The target is cofilin, with the sequence: MSLSGVKVAPECLEAFQELKLGKSVRYVVFKMNDTKTEIVVEKKNTDKDYDTFLGELPEKDCRYAIYDFEYNLGEGVRNKICFITWAPDVAPIKSKMVYASSKDTIRRALTGVGSDIQATDFSEVSYESVLEKVTRK

The starting minibinder has the sequence: MERIVIPIAFKGNKKALDFELEPIPGSDKYRLVRMEVYPSPKQMGPPLKLPESDEREIKEEIAEVFNAELN

The predicted pose of the binder on its target:
């Protein structure tokens, strides 16, 4: 239960486990339900194209996401699970407040996340920006 | 005491809204005990001095979302 009273739907943990166990799920997008009382799964996808994931993020509202981020710096392919809070500048401030206050509730449930990303525009969640954060010491 | 920090766009620039809520004893309400806006998301530097109308608008949203009393 978050400060705003938001709960996490069981499907969120189920989708995370699919991604974590390597069952082809590449990313999961979460959103608040219509009444902003529960975090639910909006989309699961197996598509490895990062631009497909970016296309899931609404320009004018908030989301959470997990992405099994794959990269290669010349030492072989590496993967790191990223938790992304998408809070674009133009999103309603009520939405931003509800998502910000509920973040810890969902994040605590997702054991095994390696990087946390906070983005307010697409430049902050670009492949290059996430790569920098994932590989930072 | 519950502290909440969120990024906001304000006057074309990214800022950080940083506020604290205190439970009111014997009530299901909170009291807004501090609200500050910083000139950057990393909260470097002193908080900004907002016009009263902007400050009021933000406080009213906090009160609605969190069932909080303002002072």
């Amino acid at each position: 239960m978050s400060l705003s009273g938001v709960k996490v739907a069981p499907e969120c943990l189920e989708a995370f486990q699919e991604l974590k166990l390597g069952k082809s799920v590449r990313y999961v997008v979460f959103k608040m339900n219509d009444t902003k009382t529960e975090i639910v799964v909006e989309k699961k996808n197996t598509d490895k194209d990062y631009d497909t994931f970016l296309g899931e993020l609404p320009e004018k509202d908030c989301r959470y996401a997990i992405y099994d981020f794959e990269y290669n710096l010349g030492e072989g392919v590496r993967n790191k699970i990223c938790f992304i809070t998408w809070a674009p500048d133009v999103a309603p401030i009520k939405s931003k407040m509800v998502y910000a206050s509920s973040k810890d509730t969902i994040r605590r449930a997702l054991t095994g996340v390696g990087s946390d990303i906070q983005a307010t525009d697409f430049s902050e969640v670009s492949y290059e920006s996430v790569l920098e954060k994932v590989t930072r010491k | 005491m519950e502290r909440i920090v969120i990024p906001i766009a304000f006057k074309g620039n990214k800022k950080a809204l940083d506020f604290e809520l205190e439970p009111i004893p014997g009530s299901d309400k909170y009291r807004l005990v501090r609200m500050e806006v910083y000139p950057s998301p990393k909260q470097m530097g002193p908080p900004l001095k907002l016009p009263e109308s902007d400050e009021r608008e933000i406080k009213e949203e906090i009160a609605e979302v969190f069932n909080a009393e303002l002072n």

All structures and binding outcomes described here are computed predictions rather than measurements.

In the E61A mutant, the binder's predicted hold on the target is much stronger. The glutamate, in the binder's helix, lies against target I93 and M97; alanine keeps M97 and trades I93 for K94. Binder A9 also gains a backbone hydrogen bond to target K96. Removing a charge from a largely nonpolar patch probably eases its burial. This mutant becomes the parent.

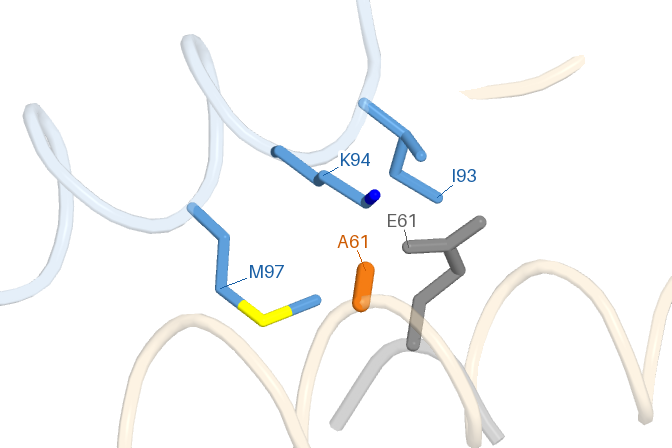
E61A, with the old side chain in gray, the new in orange, and target I93, K94 and M97 in blue. Here and below, any dashes link polar atoms that lie close in one sampled model; the text follows the consensus of the predictions, so the two can differ.

I read A9G as a predicted loss for binding. In the first strand, glycine keeps the backbone bond to target K96 but gives up alanine's contacts with D89 and T120. Binder residues 10 to 12 also lose their backbone bonds to target D89, suggesting that glycine loosens this stretch.

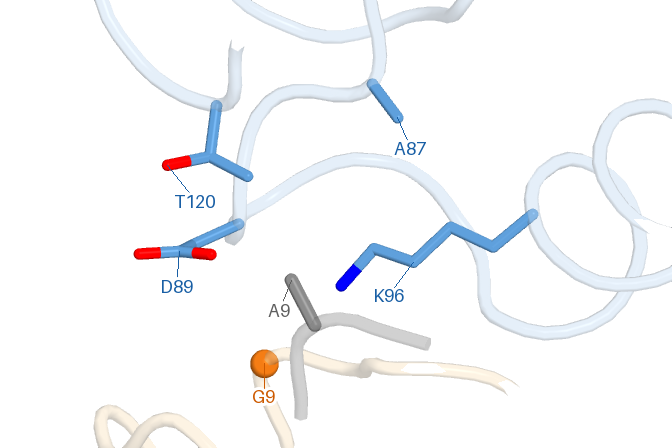
A9G beside target A87, D89, K96 and T120.

Carrying K14R, the binder is expected to bind about as well as the parent. Like lysine, arginine reaches from the second strand to target T120 and the backbone of Q118. It adds a salt bridge to target E124 without evident benefit, and lysine is retained.

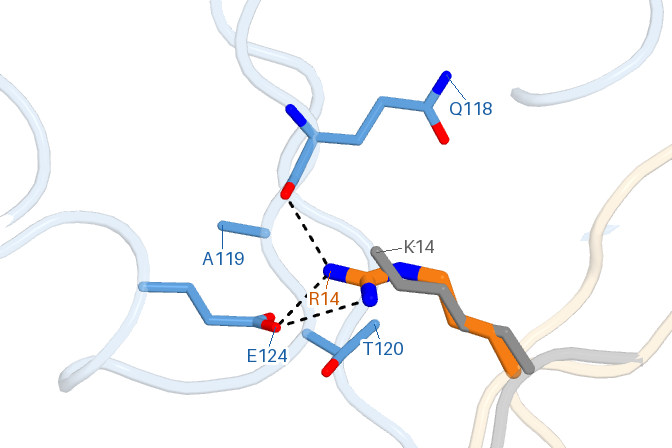
K14R beside target Q118, A119, T120 and E124.

In terms of predicted binding, the I8W mutant is impaired. This first-strand side chain still meets target I93 but exchanges K96 for M97, while binder I6 loses its own contact with M97. The bulky indole may crowd its neighbour.

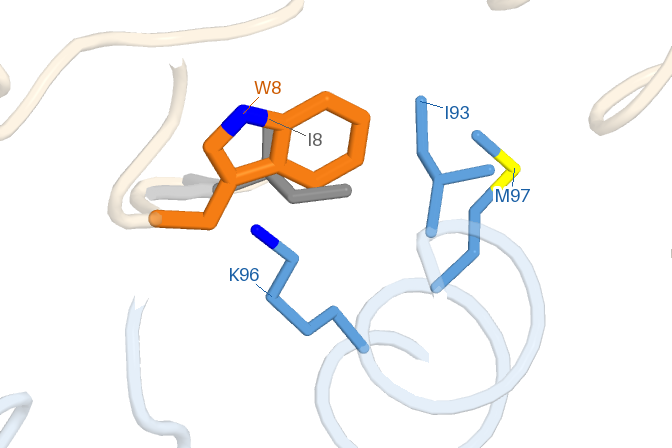
I8W with target I93, K96 and M97.

With V65L, the modelled grip on cofilin is weaker. Valine in the helix touches target K94, M97 and V98, whereas leucine loses K94, and binder I58 parts from target I93. The longer side chain may keep the helix from seating closely.

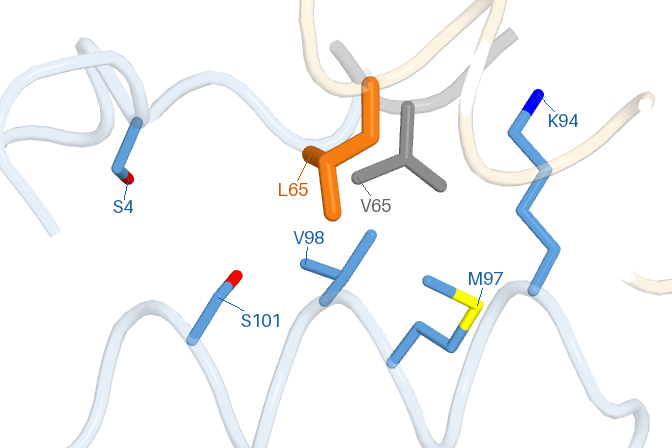
V65L among target S4, K94, M97, V98 and S101.

I take I58M to be roughly neutral for predicted binding. Either side chain reaches from the helix to target I93, although binder F66 loses touch with target S4 in the mutant. Another nonpolar residue of similar size apparently serves, and the parent keeps isoleucine.

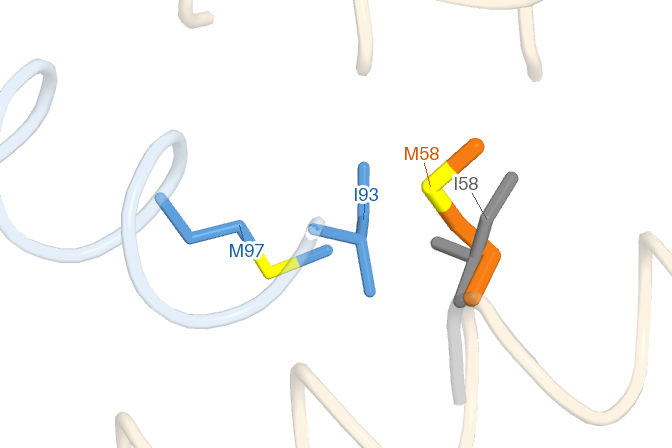
I58M next to target I93 and M97.

Bearing G12E, the binder is predicted to bind less well than the parent. The loop glycine hydrogen-bonds through its backbone to target D89; glutamate finds no lasting partner, and binder A9 loses its bond to target K96. Repulsion from the aspartate or reduced backbone freedom could be responsible.

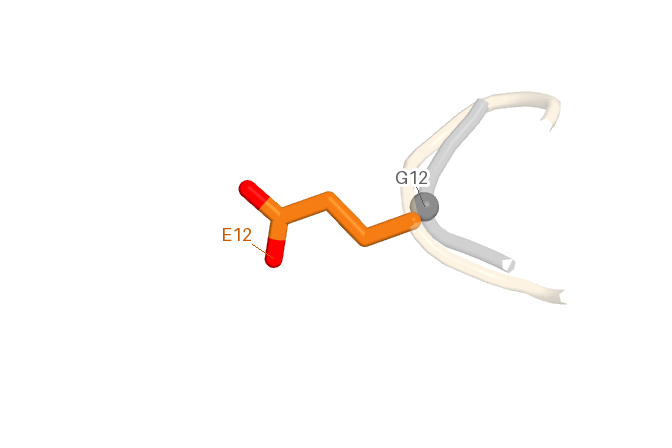
G12E, with the parent overlaid on the new pose and no target residue near enough to draw.

Computed binding improves in the I6L mutant. In the first strand, isoleucine contacts target M97 and A100, while leucine contacts A100 and S101. Moving the branch away from the backbone may suit this face of the target helix, though the contacts alone do not explain the gain. I6L joins E61A in the parent.

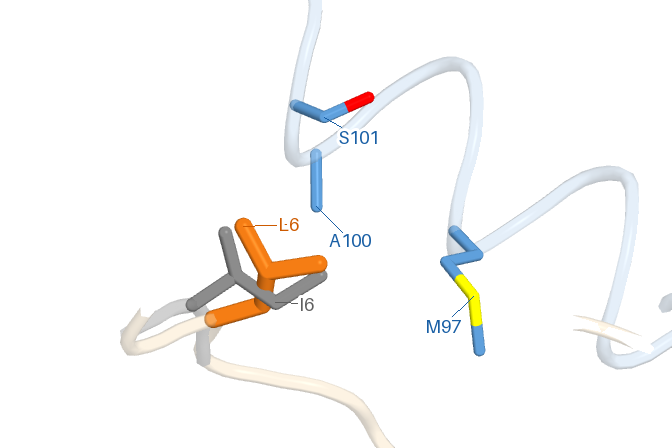
I6L against target M97, A100 and S101.

In the F10T mutant, the predicted hold is stronger. Phenylalanine in the first strand touches target I93 and bonds through its backbone to D89; threonine maintains neither interaction. The benefit may be indirect: threonine suits strands, binder P7 now reaches target T120, and binder L6 moves from target A100 and S101 to K96 and M97. The change is carried forward.

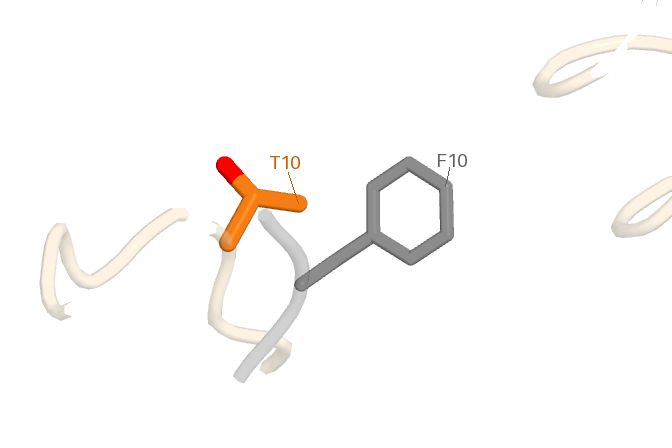
F10T, with the preceding parent overlaid on the new pose and no target residue in range.

I count K14G as a large loss for predicted binding. In this parent, the lysine forms salt bridges with target D89 and D121 and a hydrogen bond with T120. Glycine supplies none of these and the binder changes position, implying that the charge anchors it to this acidic patch.

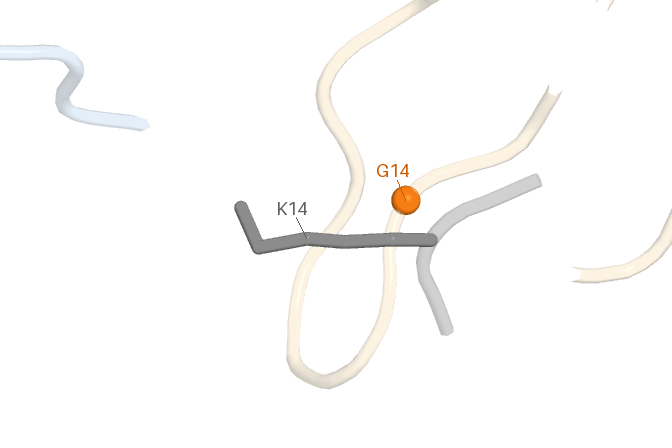
K14G, with the parent superposed on the new pose and no target residue close enough to show.

Carrying F66R, the binder is expected to bind far worse than the parent. The helix phenylalanine lies among target L3, S4, M97 and S101. Arginine retains only L3, adding a hydrogen bond to its backbone, and the binder reorients. A charged group seems a poor replacement for the ring's broad nonpolar surface.

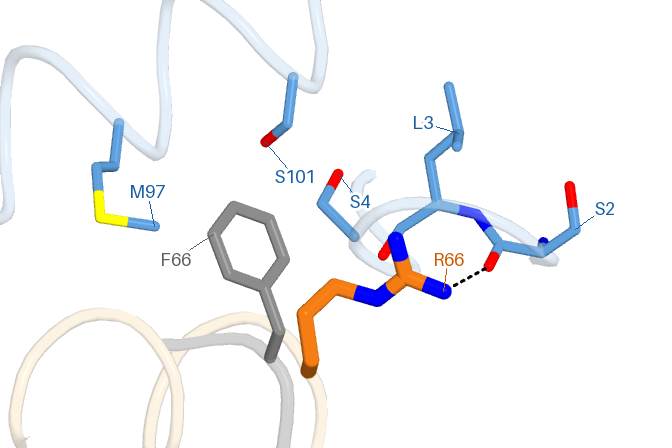
F66R among target S2, L3, S4, M97 and S101.

As for modelled binding, the L17V mutant is severely impaired. This second-strand leucine only grazes target I93 and M97, yet with valine, which makes no persistent contact, the binder settles differently. So little direct contact hardly explains the loss; leucine may instead support the binder side chains that form the interface.

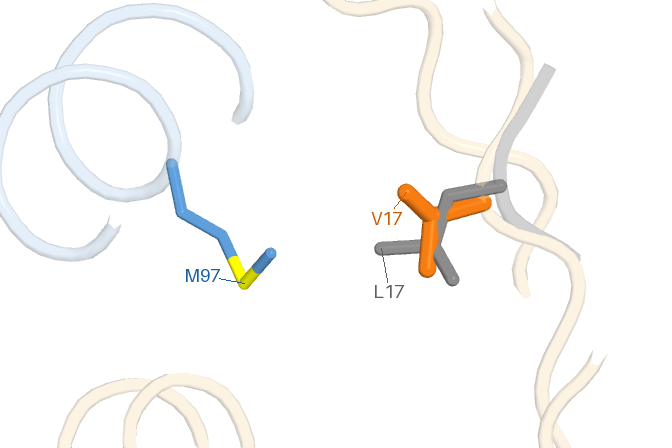
L17V near target M97, with the parent overlaid on the new pose.

With F66S, the predicted grip is much weaker. Of the ring's target partners, serine merely brushes L3, and the binder is again displaced. Taken with arginine, this suggests that the site needs nonpolar bulk spanning target L3 and M97.

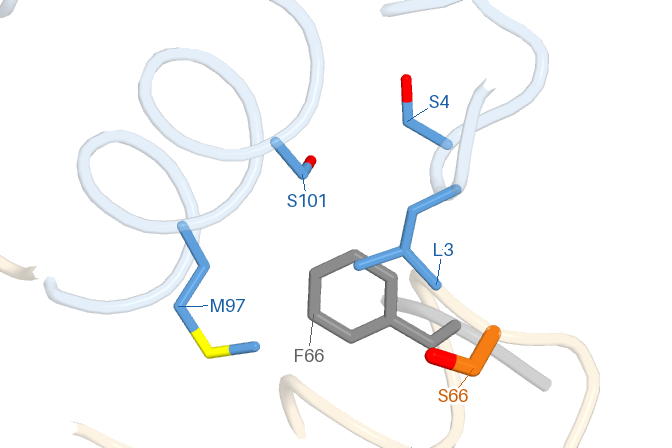
F66S with target L3, S4, M97 and S101.

I regard E2K as a major loss for computed binding. Glutamate in the first strand rests against target L3; lysine does not, and the binder moves, taking its L6 off target K96 and M97. Charge reversal may matter, but no lost salt bridge to the target accounts for the effect.

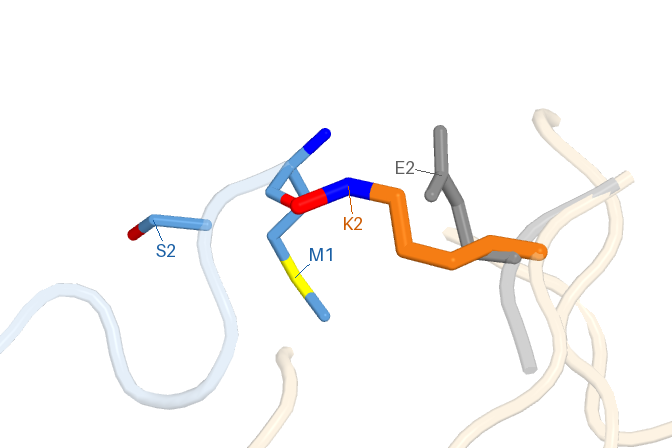
E2K near target M1 and S2, with the parent superposed on the new pose.

Bearing K14L, the binder falls far below the parent in predicted affinity. Leucine touches only target Q118 in an altered pose, abandoning lysine's bonds to D89, D121 and T120. Nonpolar bulk apparently cannot stand in for the positive charge.

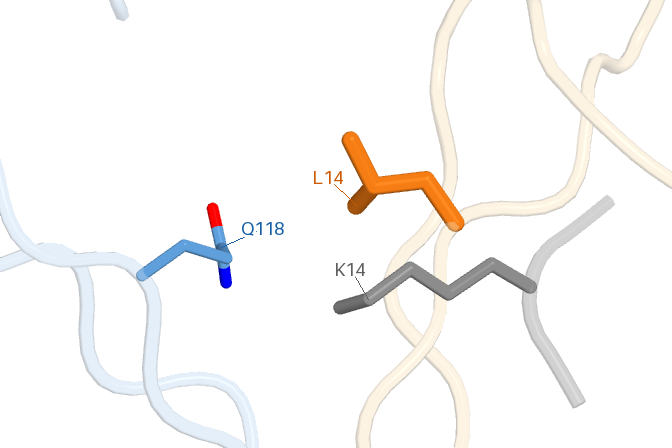
K14L beside target Q118, with the parent overlaid on the new pose.

Predicted binding is impaired when K14R is made in the present parent. Arginine preserves the salt bridges to target D89 and D121 and the hydrogen bond to T120, so the contacts leave the decline unexplained. Since this change was neutral earlier, tolerance for the larger group seems to depend on the surrounding interface.

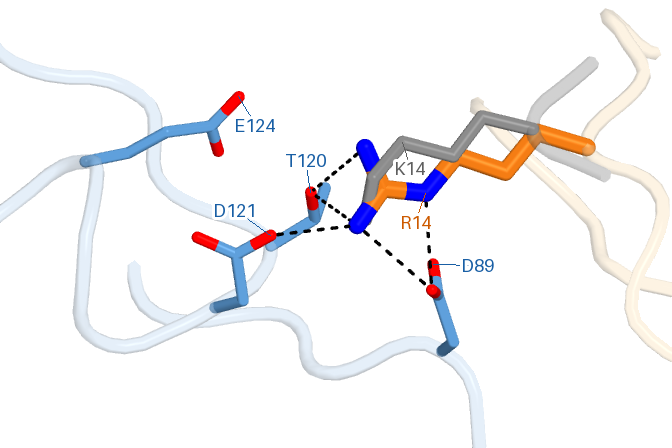
K14R with target D89, T120, D121 and E124.

In the L6I reversion, the modelled hold is far weaker. Leucine lies against target K96 and M97, whereas isoleucine reaches only A100. Binder I8 also loses target I93, and binder K14 its salt bridge to target D121. Branching next to the backbone may thus disturb how the strands sit.

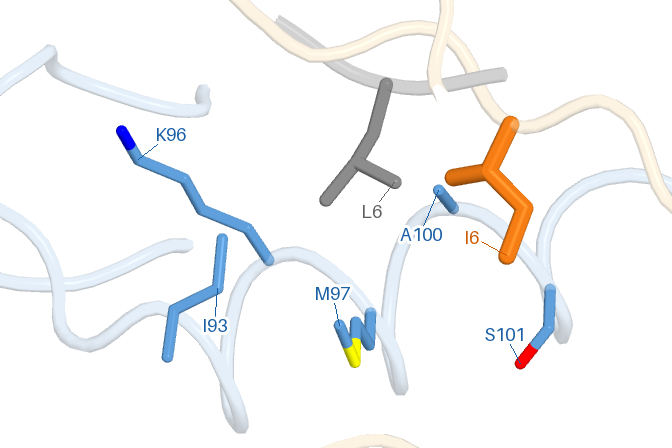
L6I among target I93, K96, M97, A100 and S101.

I read I58K as a large predicted loss. Lysine still reaches target I93, but binder I8 loses that residue, and binder K14 sits less closely against target D89 while gaining a salt bridge to E124. Because methionine was tolerated, the likely cost is a charge beside a nonpolar surface.

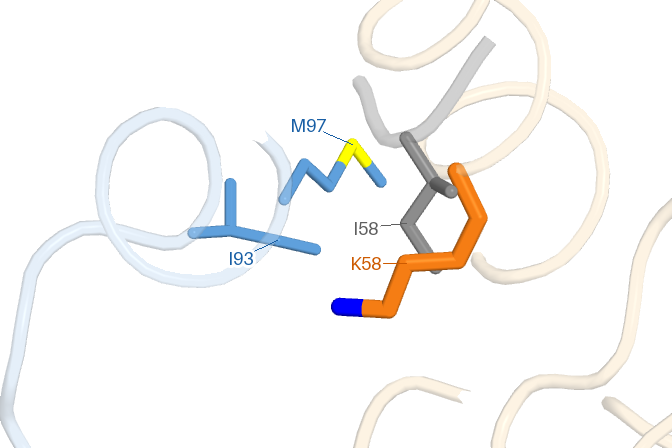
I58K next to target I93 and M97.

The best design overall is E61A+I6L+F10T, which has a confidently modelled interface and is predicted to bind far better than the start. Its sequence is: MERIVLPIATKGNKKALDFELEPIPGSDKYRLVRMEVYPSPKQMGPPLKLPESDEREIKEAIAEVFNAELN

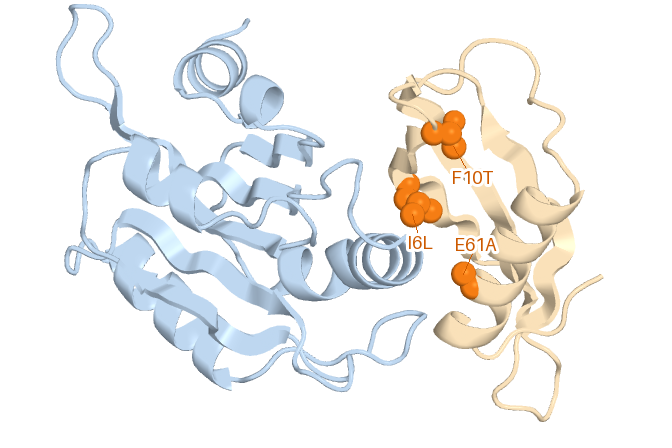
The final complex, with cofilin pale blue, the binder pale orange and the side chains changed by E61A+I6L+F10T as orange spheres.

The predictions favor a binder that covers cofilin's I93, M97 and V98, together with L3, with closely fitted nonpolar side chains. On the binder's helix, this means a small alanine at 61, valine at 65, phenylalanine at 66 and isoleucine or methionine at 58. On its strands, it means leucine at 6 and 17, isoleucine at 8 and alanine at 9. Cofilin's acidic D89 and D121 are best met by lysine at binder position 14. Glutamate at 2, threonine at 10 and glycine at 12 are also preferred, for less certain reasons. The changes to avoid are those that place charge at 58, 61 or 66, enlarge 8 or 65, trim 9, 17 or 66, or remove the positive charge at 14.